A helical minibinder against a Mesotoga response regulatory domain

The surface covered by the starting binder was a largely hydrophobic stretch of the target's first helix, flanked by lysines, together with a neighbouring proline-containing loop. The target was a response regulatory domain-containing protein from Mesotoga, and the binder was a 69-residue design with two helices.

Target sequence: MKILIVEDEKNIVLSLKLMLEKMGHDVVCTRSGVEALEISRKISPDLVLLDIVLPGMDGFLVCQAMRKESDTSKTPIIFISALSREEDIKKAFNAGANEYIVKPFTPEKIRETVEKWL

Starting binder sequence: DDERRRREELIELVLEALFKEQVAMTELEEELRDSPDLTERERRRIRRRMEELRQMMDDFAEQYRDYLD

At the outset, the binder's first helix laid Ile11, Val14, Leu15 and Leu18 across the target's Leu14, Ser15, Leu18 and Met19, while its Phe19, Gln22, Val23 and Thr26 gathered around the target's Pro104. The second helix mainly covered the target's Lys10, Asn11 and Leu14. All structures and outcomes here were computed, with effects judged by comparing predicted interfaces, and none was measured. Every mutation was in the binder, and each variant was built on the best design so far.

With p.Arg33His, the binder likely ranked alongside the starting design. Arg33, on the first helix, had no steady contact with the target, and histidine only grazed the target's Arg85. A salt bridge appeared elsewhere, between binder Asp69 and target Lys17, without evident benefit. The mutation was not kept.

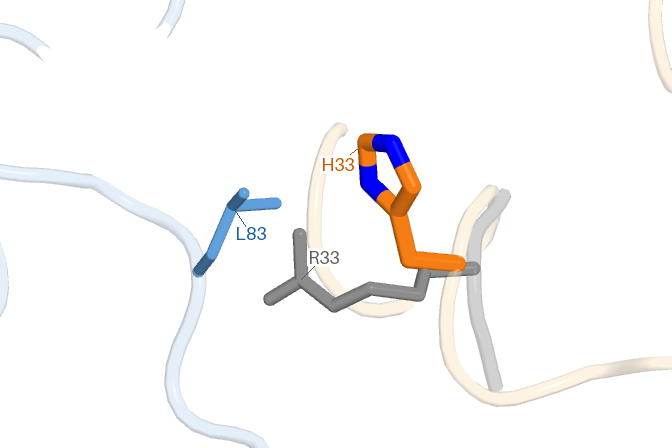
Position 33 in p.Arg33His near the target's Leu83, with the old binder laid onto the new pose; in close-ups the old side chain is gray, the new one orange and target residues blue. Only one of the repeated predictions is pictured each time, with dashes for its possible hydrogen bonds; the discussion ignores those that don't recur across predictions.

Against the starting design, p.Val14Asn was predicted to bind more weakly. Valine had packed against the target's Leu18, whereas asparagine could not be placed with confidence. A polar amide is a poor partner for leucine and also a poor helix former, so either property may have contributed. Val14 stayed.

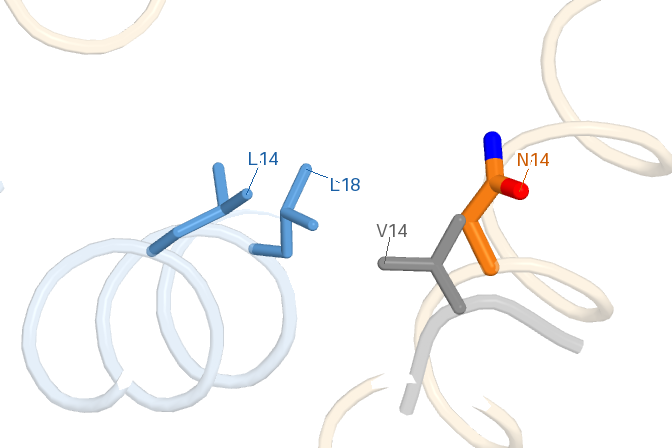
The p.Val14Asn mutation beside the target's Leu14 and Leu18.

For the binder in complex with the target, p.Glu30Arg was predicted to enhance affinity greatly. Glu30 had made no steady contact, but arginine reached from the first helix to hydrogen-bond with the backbone of the target's Ala82 and Lys103. Its guanidinium group can donate bonds to backbone carbonyls, as a carboxylate cannot, and probably tied both loops to the binder. The interface shifted too: binder Glu21 gained a hydrogen bond to target Asn11, binder Thr26 moved from Pro104 to Lys103, and binder Ile11 and Val14 lost their packing on target Leu18. This became the best design so far.

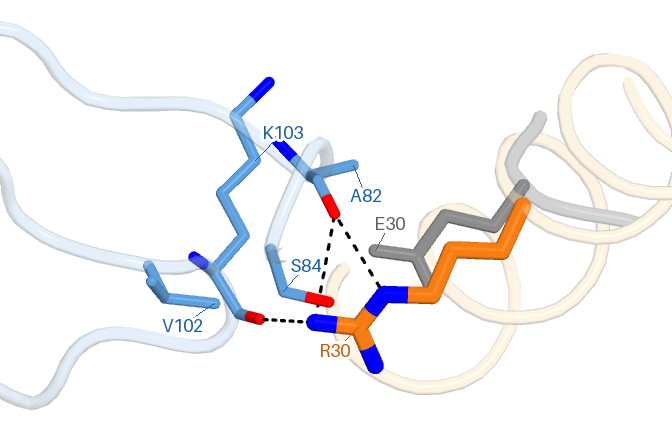
The p.Glu30Arg mutation with the target's Ala82, Ser84, Val102 and Lys103, the old binder laid onto the new pose.

With p.Arg30Met, the binder likely ranked far below the best design so far. Methionine is long and flexible but cannot donate the backbone hydrogen bonds, and it found no steady contact. Binder Thr26 also left target Lys103, and binder Arg33 came close to the like-charged target Arg85. Together with the glutamate result, this suggested that the site needed hydrogen-bond donors as well as reach. Arg30 was retained.

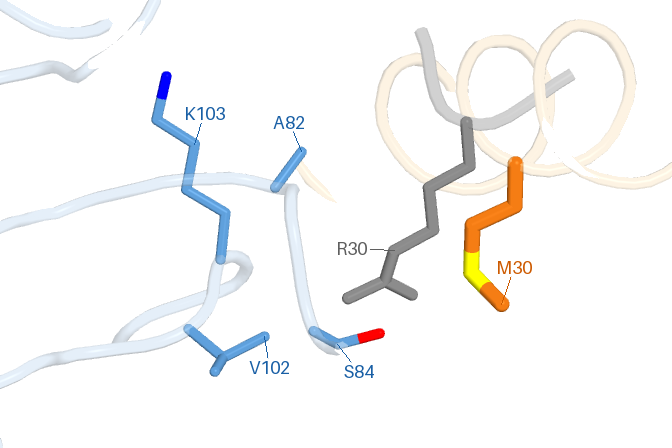
The p.Arg30Met mutation facing the target's Ala82, Ser84, Val102 and Lys103.

Set against the best design so far, p.Glu12Phe + p.Glu21Leu + p.Gln22Leu was far weaker in the prediction. Glu12 had only brushed the target's Lys22, but Glu21 had hydrogen-bonded to Asn11, and Gln22 had packed among Ile12, Pro104 and Phe105 while bonding to the Phe105 backbone. None of the hydrophobic replacements had a reliable modelled position. Losing those hydrogen bonds was a plausible cause, although no single mutation could be blamed, and all were dropped.

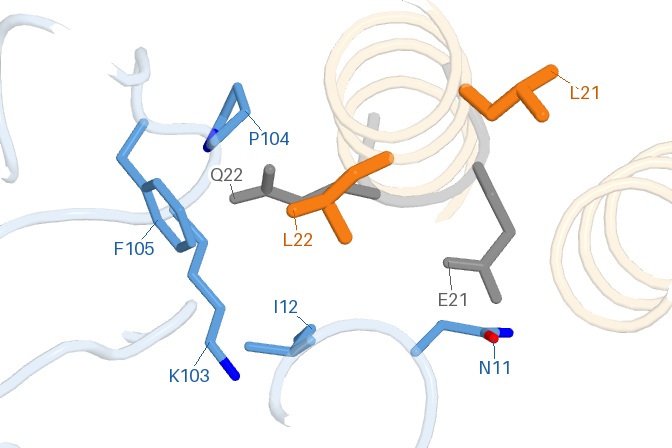
The p.Gln22Leu and p.Glu21Leu mutations among the target's Asn11, Ile12, Lys103, Pro104 and Phe105.

In the modelled complex, p.Asp34Tyr was an affinity-enhancing change. Aspartate, near the end of the first helix, had scarcely reached the target's Arg85. Tyrosine packed against Leu83 and Arg85 and hydrogen-bonded to Asp88 and to the backbone of Ser84 and Arg85. A broad ring tipped with a hydroxyl seemed well suited to a patch offering both nonpolar surface and polar partners. Tyr34 joined Arg30 in the best design so far.

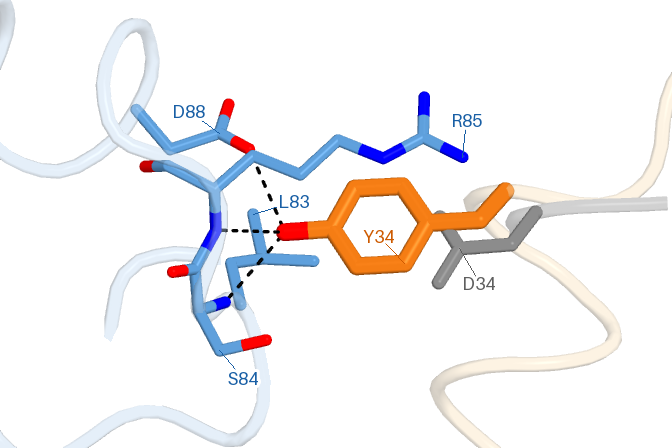
The p.Asp34Tyr mutation with the target's Leu83, Ser84, Arg85 and Asp88.

With p.Asp1Ser + p.Phe19Tyr + p.Asp58Gln, the binder likely ranked above the best design so far. Position 1 had no steady target contact before or after. Phe19 had by now been packing only on the target's Pro104, and tyrosine reached Phe105 as well. On the second helix, Gln58 gave up the aspartate's salt bridge to target Lys10 and lightly touched Lys10 and Asn11, while the backbone of binder Arg54 gained a hydrogen bond to Asn11. Wider aromatic packing may have helped, but the gain could be credited only to the set. All three were carried forward.

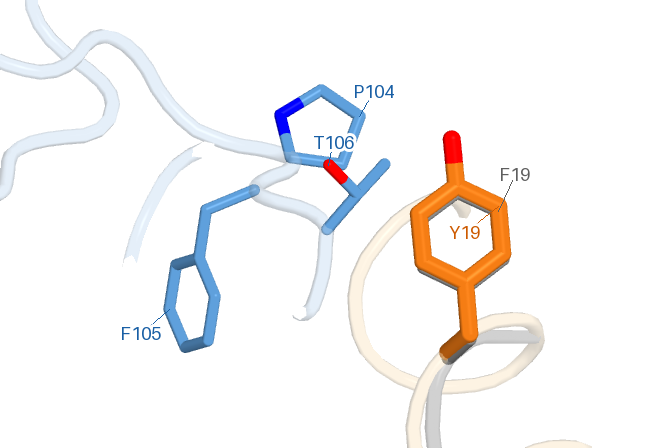
The p.Phe19Tyr mutation beside the target's Pro104, Phe105 and Thr106.

Compared with the best design so far, p.Leu18Asn gave weaker predicted binding. The binder's Leu18 had lain across Asn11, Leu14 and Ser15 of the target's helix. Asparagine kept the Ser15 contact and hydrogen-bonded to the Asn11 backbone, but no longer packed on Leu14. The new bond apparently did not repay the lost nonpolar coverage, and leucine stayed.

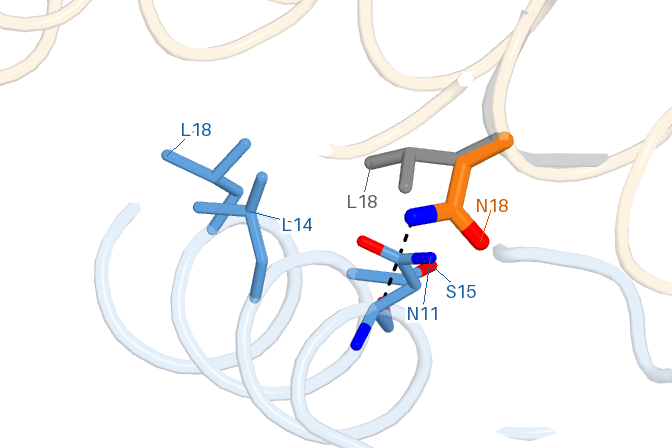
The binder's p.Leu18Asn mutation against the target's Asn11, Leu14, Ser15 and Leu18.

For the complex, p.Met25Val + p.Thr26Val + p.Met57Phe was computed to reduce affinity. Each replacement kept its predecessor's partners on the target: position 25 skimmed Glu9, position 26 packed on Ala82 and Lys103, and position 57 packed on Asn11. Elsewhere, binder Arg54 gained packing on Glu9 and binder Arg30 lost packing on Ala82. These small shifts did not explain the decline, and the set was discarded.

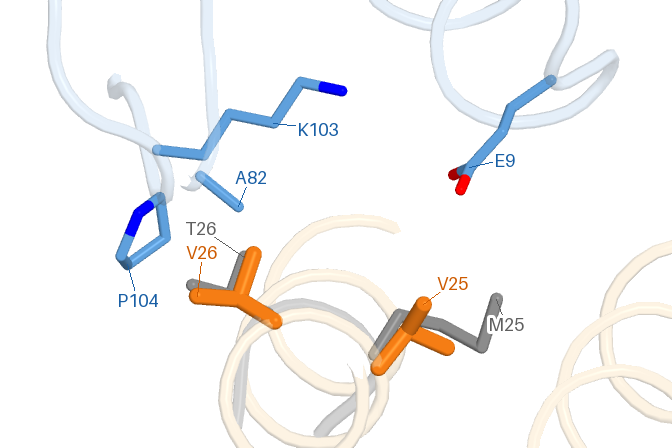
The p.Thr26Val and p.Met25Val mutations with the target's Glu9, Ala82, Lys103 and Pro104.

With p.Gln58Glu, the binder likely ranked level with the best design so far. Glutamate, like glutamine, only grazed the target's Lys10 and Asn11. Restoring the negative charge did not restore a salt bridge, a reminder that nearby opposite charges need not pair. Gln58 remained.

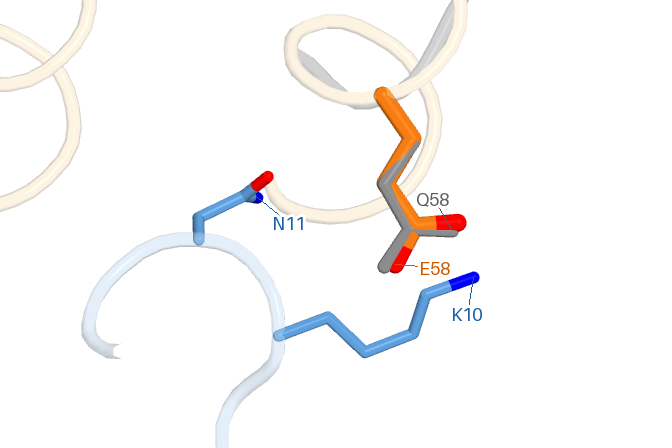
The p.Gln58Glu mutation near the target's Lys10 and Asn11.

Relative to the best design so far, p.Val23Lys was predicted to be equivalent. Both residues packed on the target's Pro104. The hydrocarbon portion of lysine can stand in for a small nonpolar side chain when its charged tip has access to water, which may have happened here. Valine was kept.

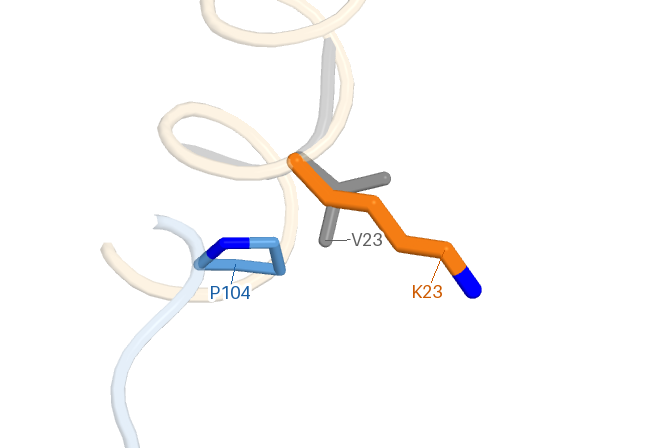
The p.Val23Lys mutation beside the target's Pro104.

In complex with the target, p.Leu18Met + p.Arg33Asp + p.Leu68Ile was expected to reduce affinity sharply. Met18 retained the leucine's partners, and Asp33 packed on the target's Leu83 as Arg33 had come to do. Ile68, at the end of the second helix, kept target Leu14 but lost target Leu18. Binder Glu21 also lost packing on Asn11, while binder Tyr19 gained Thr106. Thinner coverage of the target helix may have contributed, but the contacts did not account for so large a drop or single out a cause. None was kept.

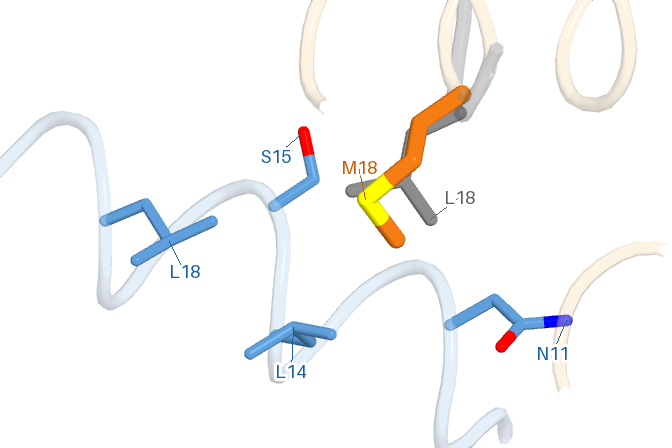
The binder's p.Leu18Met mutation over the target's Asn11, Leu14, Ser15 and Leu18.

With p.Arg33His, now in a design carrying Arg30 and Tyr34, the binder likely ranked alongside the best design so far. Histidine packed on the target's Leu83 just as arginine had, suggesting that this contact needed neither arginine's length nor its full charge. Arg33 stayed.

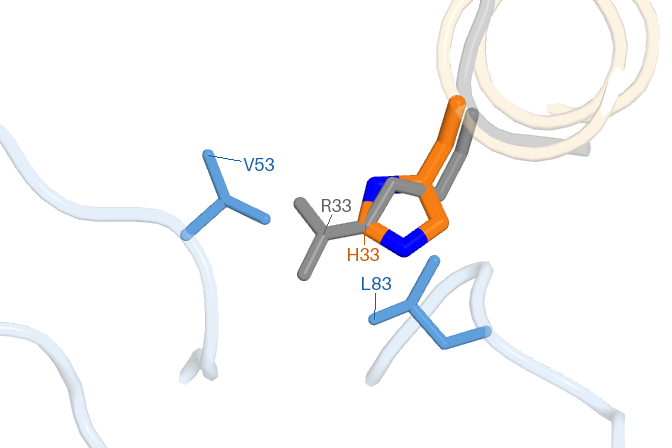
The p.Arg33His mutation with the target's Val53 and Leu83.

Against the best design so far, the reversion p.Tyr34Asp was predicted to be weaker. Aspartate merely brushed the target's Arg85, giving up the packing and the hydrogen bonds to Ser84, Arg85 and Asp88. Binder Thr26 and Arg30 also lost packing on target Ala82. This supported the earlier reading that tyrosine secured this part of the interface, and it was retained.

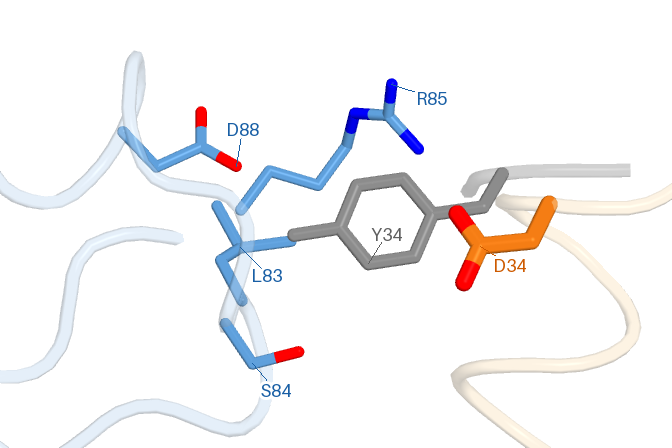
The p.Tyr34Asp mutation facing the target's Leu83, Ser84, Arg85 and Asp88.

In the modelled complex, p.Asp66Glu was an affinity-neutral change. Neither residue at this second-helix position made steady contact with the target, so a slightly longer side chain of the same charge had little to alter. It was not adopted.

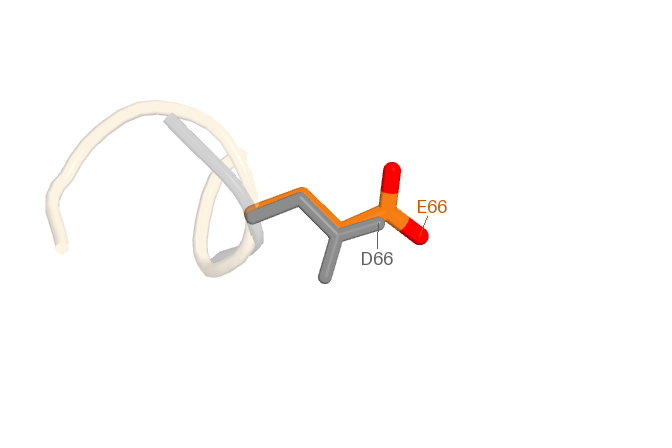
The p.Asp66Glu mutation, with no target residue close enough to be drawn.

With p.Thr26Val alone, the binder likely ranked level with the best design so far, and Thr26 stayed. Valine has nearly threonine's shape and packed on the same target residues, Ala82 and Lys103, so the hydroxyl seemed dispensable. Binder Arg30 again lost its packing on Ala82, at no evident cost. The earlier decline with this mutation therefore probably came from p.Met25Val, p.Met57Phe or the combination.

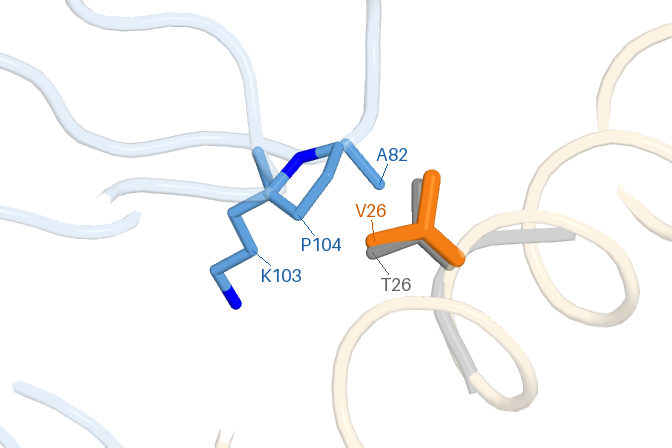
The p.Thr26Val mutation with the target's Ala82, Lys103 and Pro104.

Compared with the best design so far, p.Leu18Gln + p.Val23Glu + p.Arg54Ser was weaker in the prediction. Gln18 hydrogen-bonded to the target's Ser15 but lost Leu14, and Glu23 still packed on Pro104. Ser54 exchanged arginine's salt bridge to target Glu9 for hydrogen bonds to Glu9 and Asn11, and binder Glu21 ended up near the like-charged Glu9. The uncovered Leu14 echoed the asparagine variant, though the altered charges could also have mattered. The set was dropped.

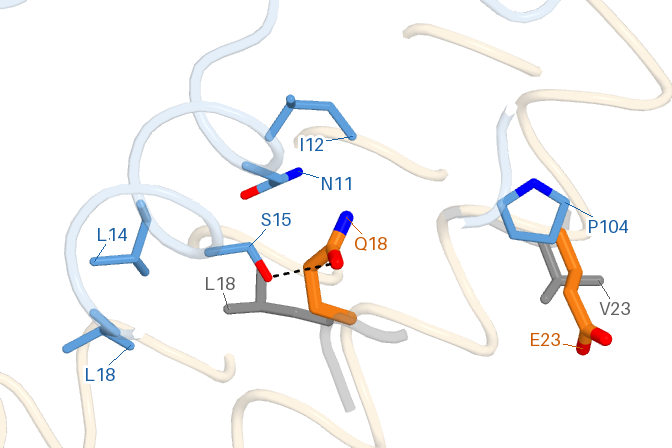
The p.Leu18Gln and p.Val23Glu mutations with the target's Asn11, Ile12, Leu14, Ser15, Leu18 and Pro104.

For the binder in complex with the target, p.Glu12Asp + p.Tyr34His + p.Met57Leu was predicted to reduce affinity greatly. Asp12 gained a salt bridge to the target's Lys22. His34 still packed on Leu83 and Arg85 and bonded to Arg85, but lacked tyrosine's bonds to Ser84 and Asp88. Leu57 scarcely touched target Asn11, and the backbone bond from binder Arg54 to Asn11 disappeared. Losses at both sites plausibly outweighed the salt bridge, although their shares could not be separated. None was kept.

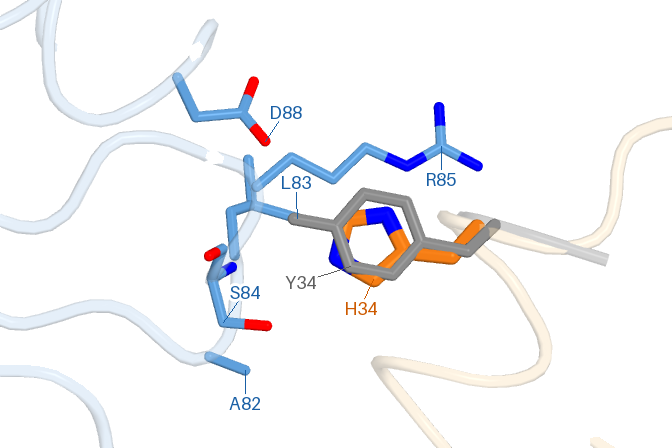
The p.Tyr34His mutation with the target's Ala82, Leu83, Ser84, Arg85 and Asp88.

The best design overall carried p.Asp1Ser + p.Phe19Tyr + p.Glu30Arg + p.Asp34Tyr + p.Asp58Gln. It was predicted to bind far better than the start, with a confidently modelled interface.

Final binder sequence: SDERRRREELIELVLEALYKEQVAMTELERELRYSPDLTERERRRIRRRMEELRQMMQDFAEQYRDYLD

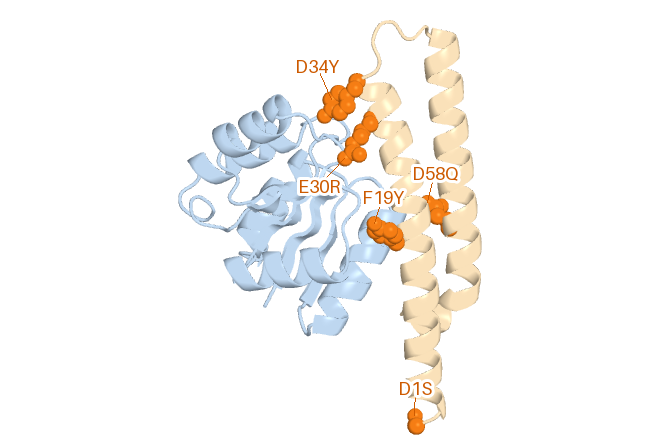
The whole final complex, with the target pale blue, the binder pale orange and side chains that differ from the start shown as orange spheres.

The predictions favored a binder that covered the target's first helix and Pro104 loop and also reached the stretch from Ala82 to Asp88. The clearest preferences were arginine at binder position 30, to bond with the backbone of target Ala82 and Lys103, and tyrosine at 34, to combine packing on Leu83 and Arg85 with hydrogen bonds extending to Asp88. Over the target helix, they favored nonpolar side chains, with leucine at binder position 18 and valine at 14. Binder Tyr19, Glu21, Gln22, Arg54, Met57 and Leu68 supplied further packing and polar contacts worth preserving, though they were changed only in groups. Positions 23, 26, 33, 58 and 66 tolerated the single substitutions tried without gaining from them. The predictions argued against asparagine at 14 or 18, glutamate or methionine at 30 and aspartate at 34, and against assuming that a new hydrogen bond or salt bridge would make up for lost packing.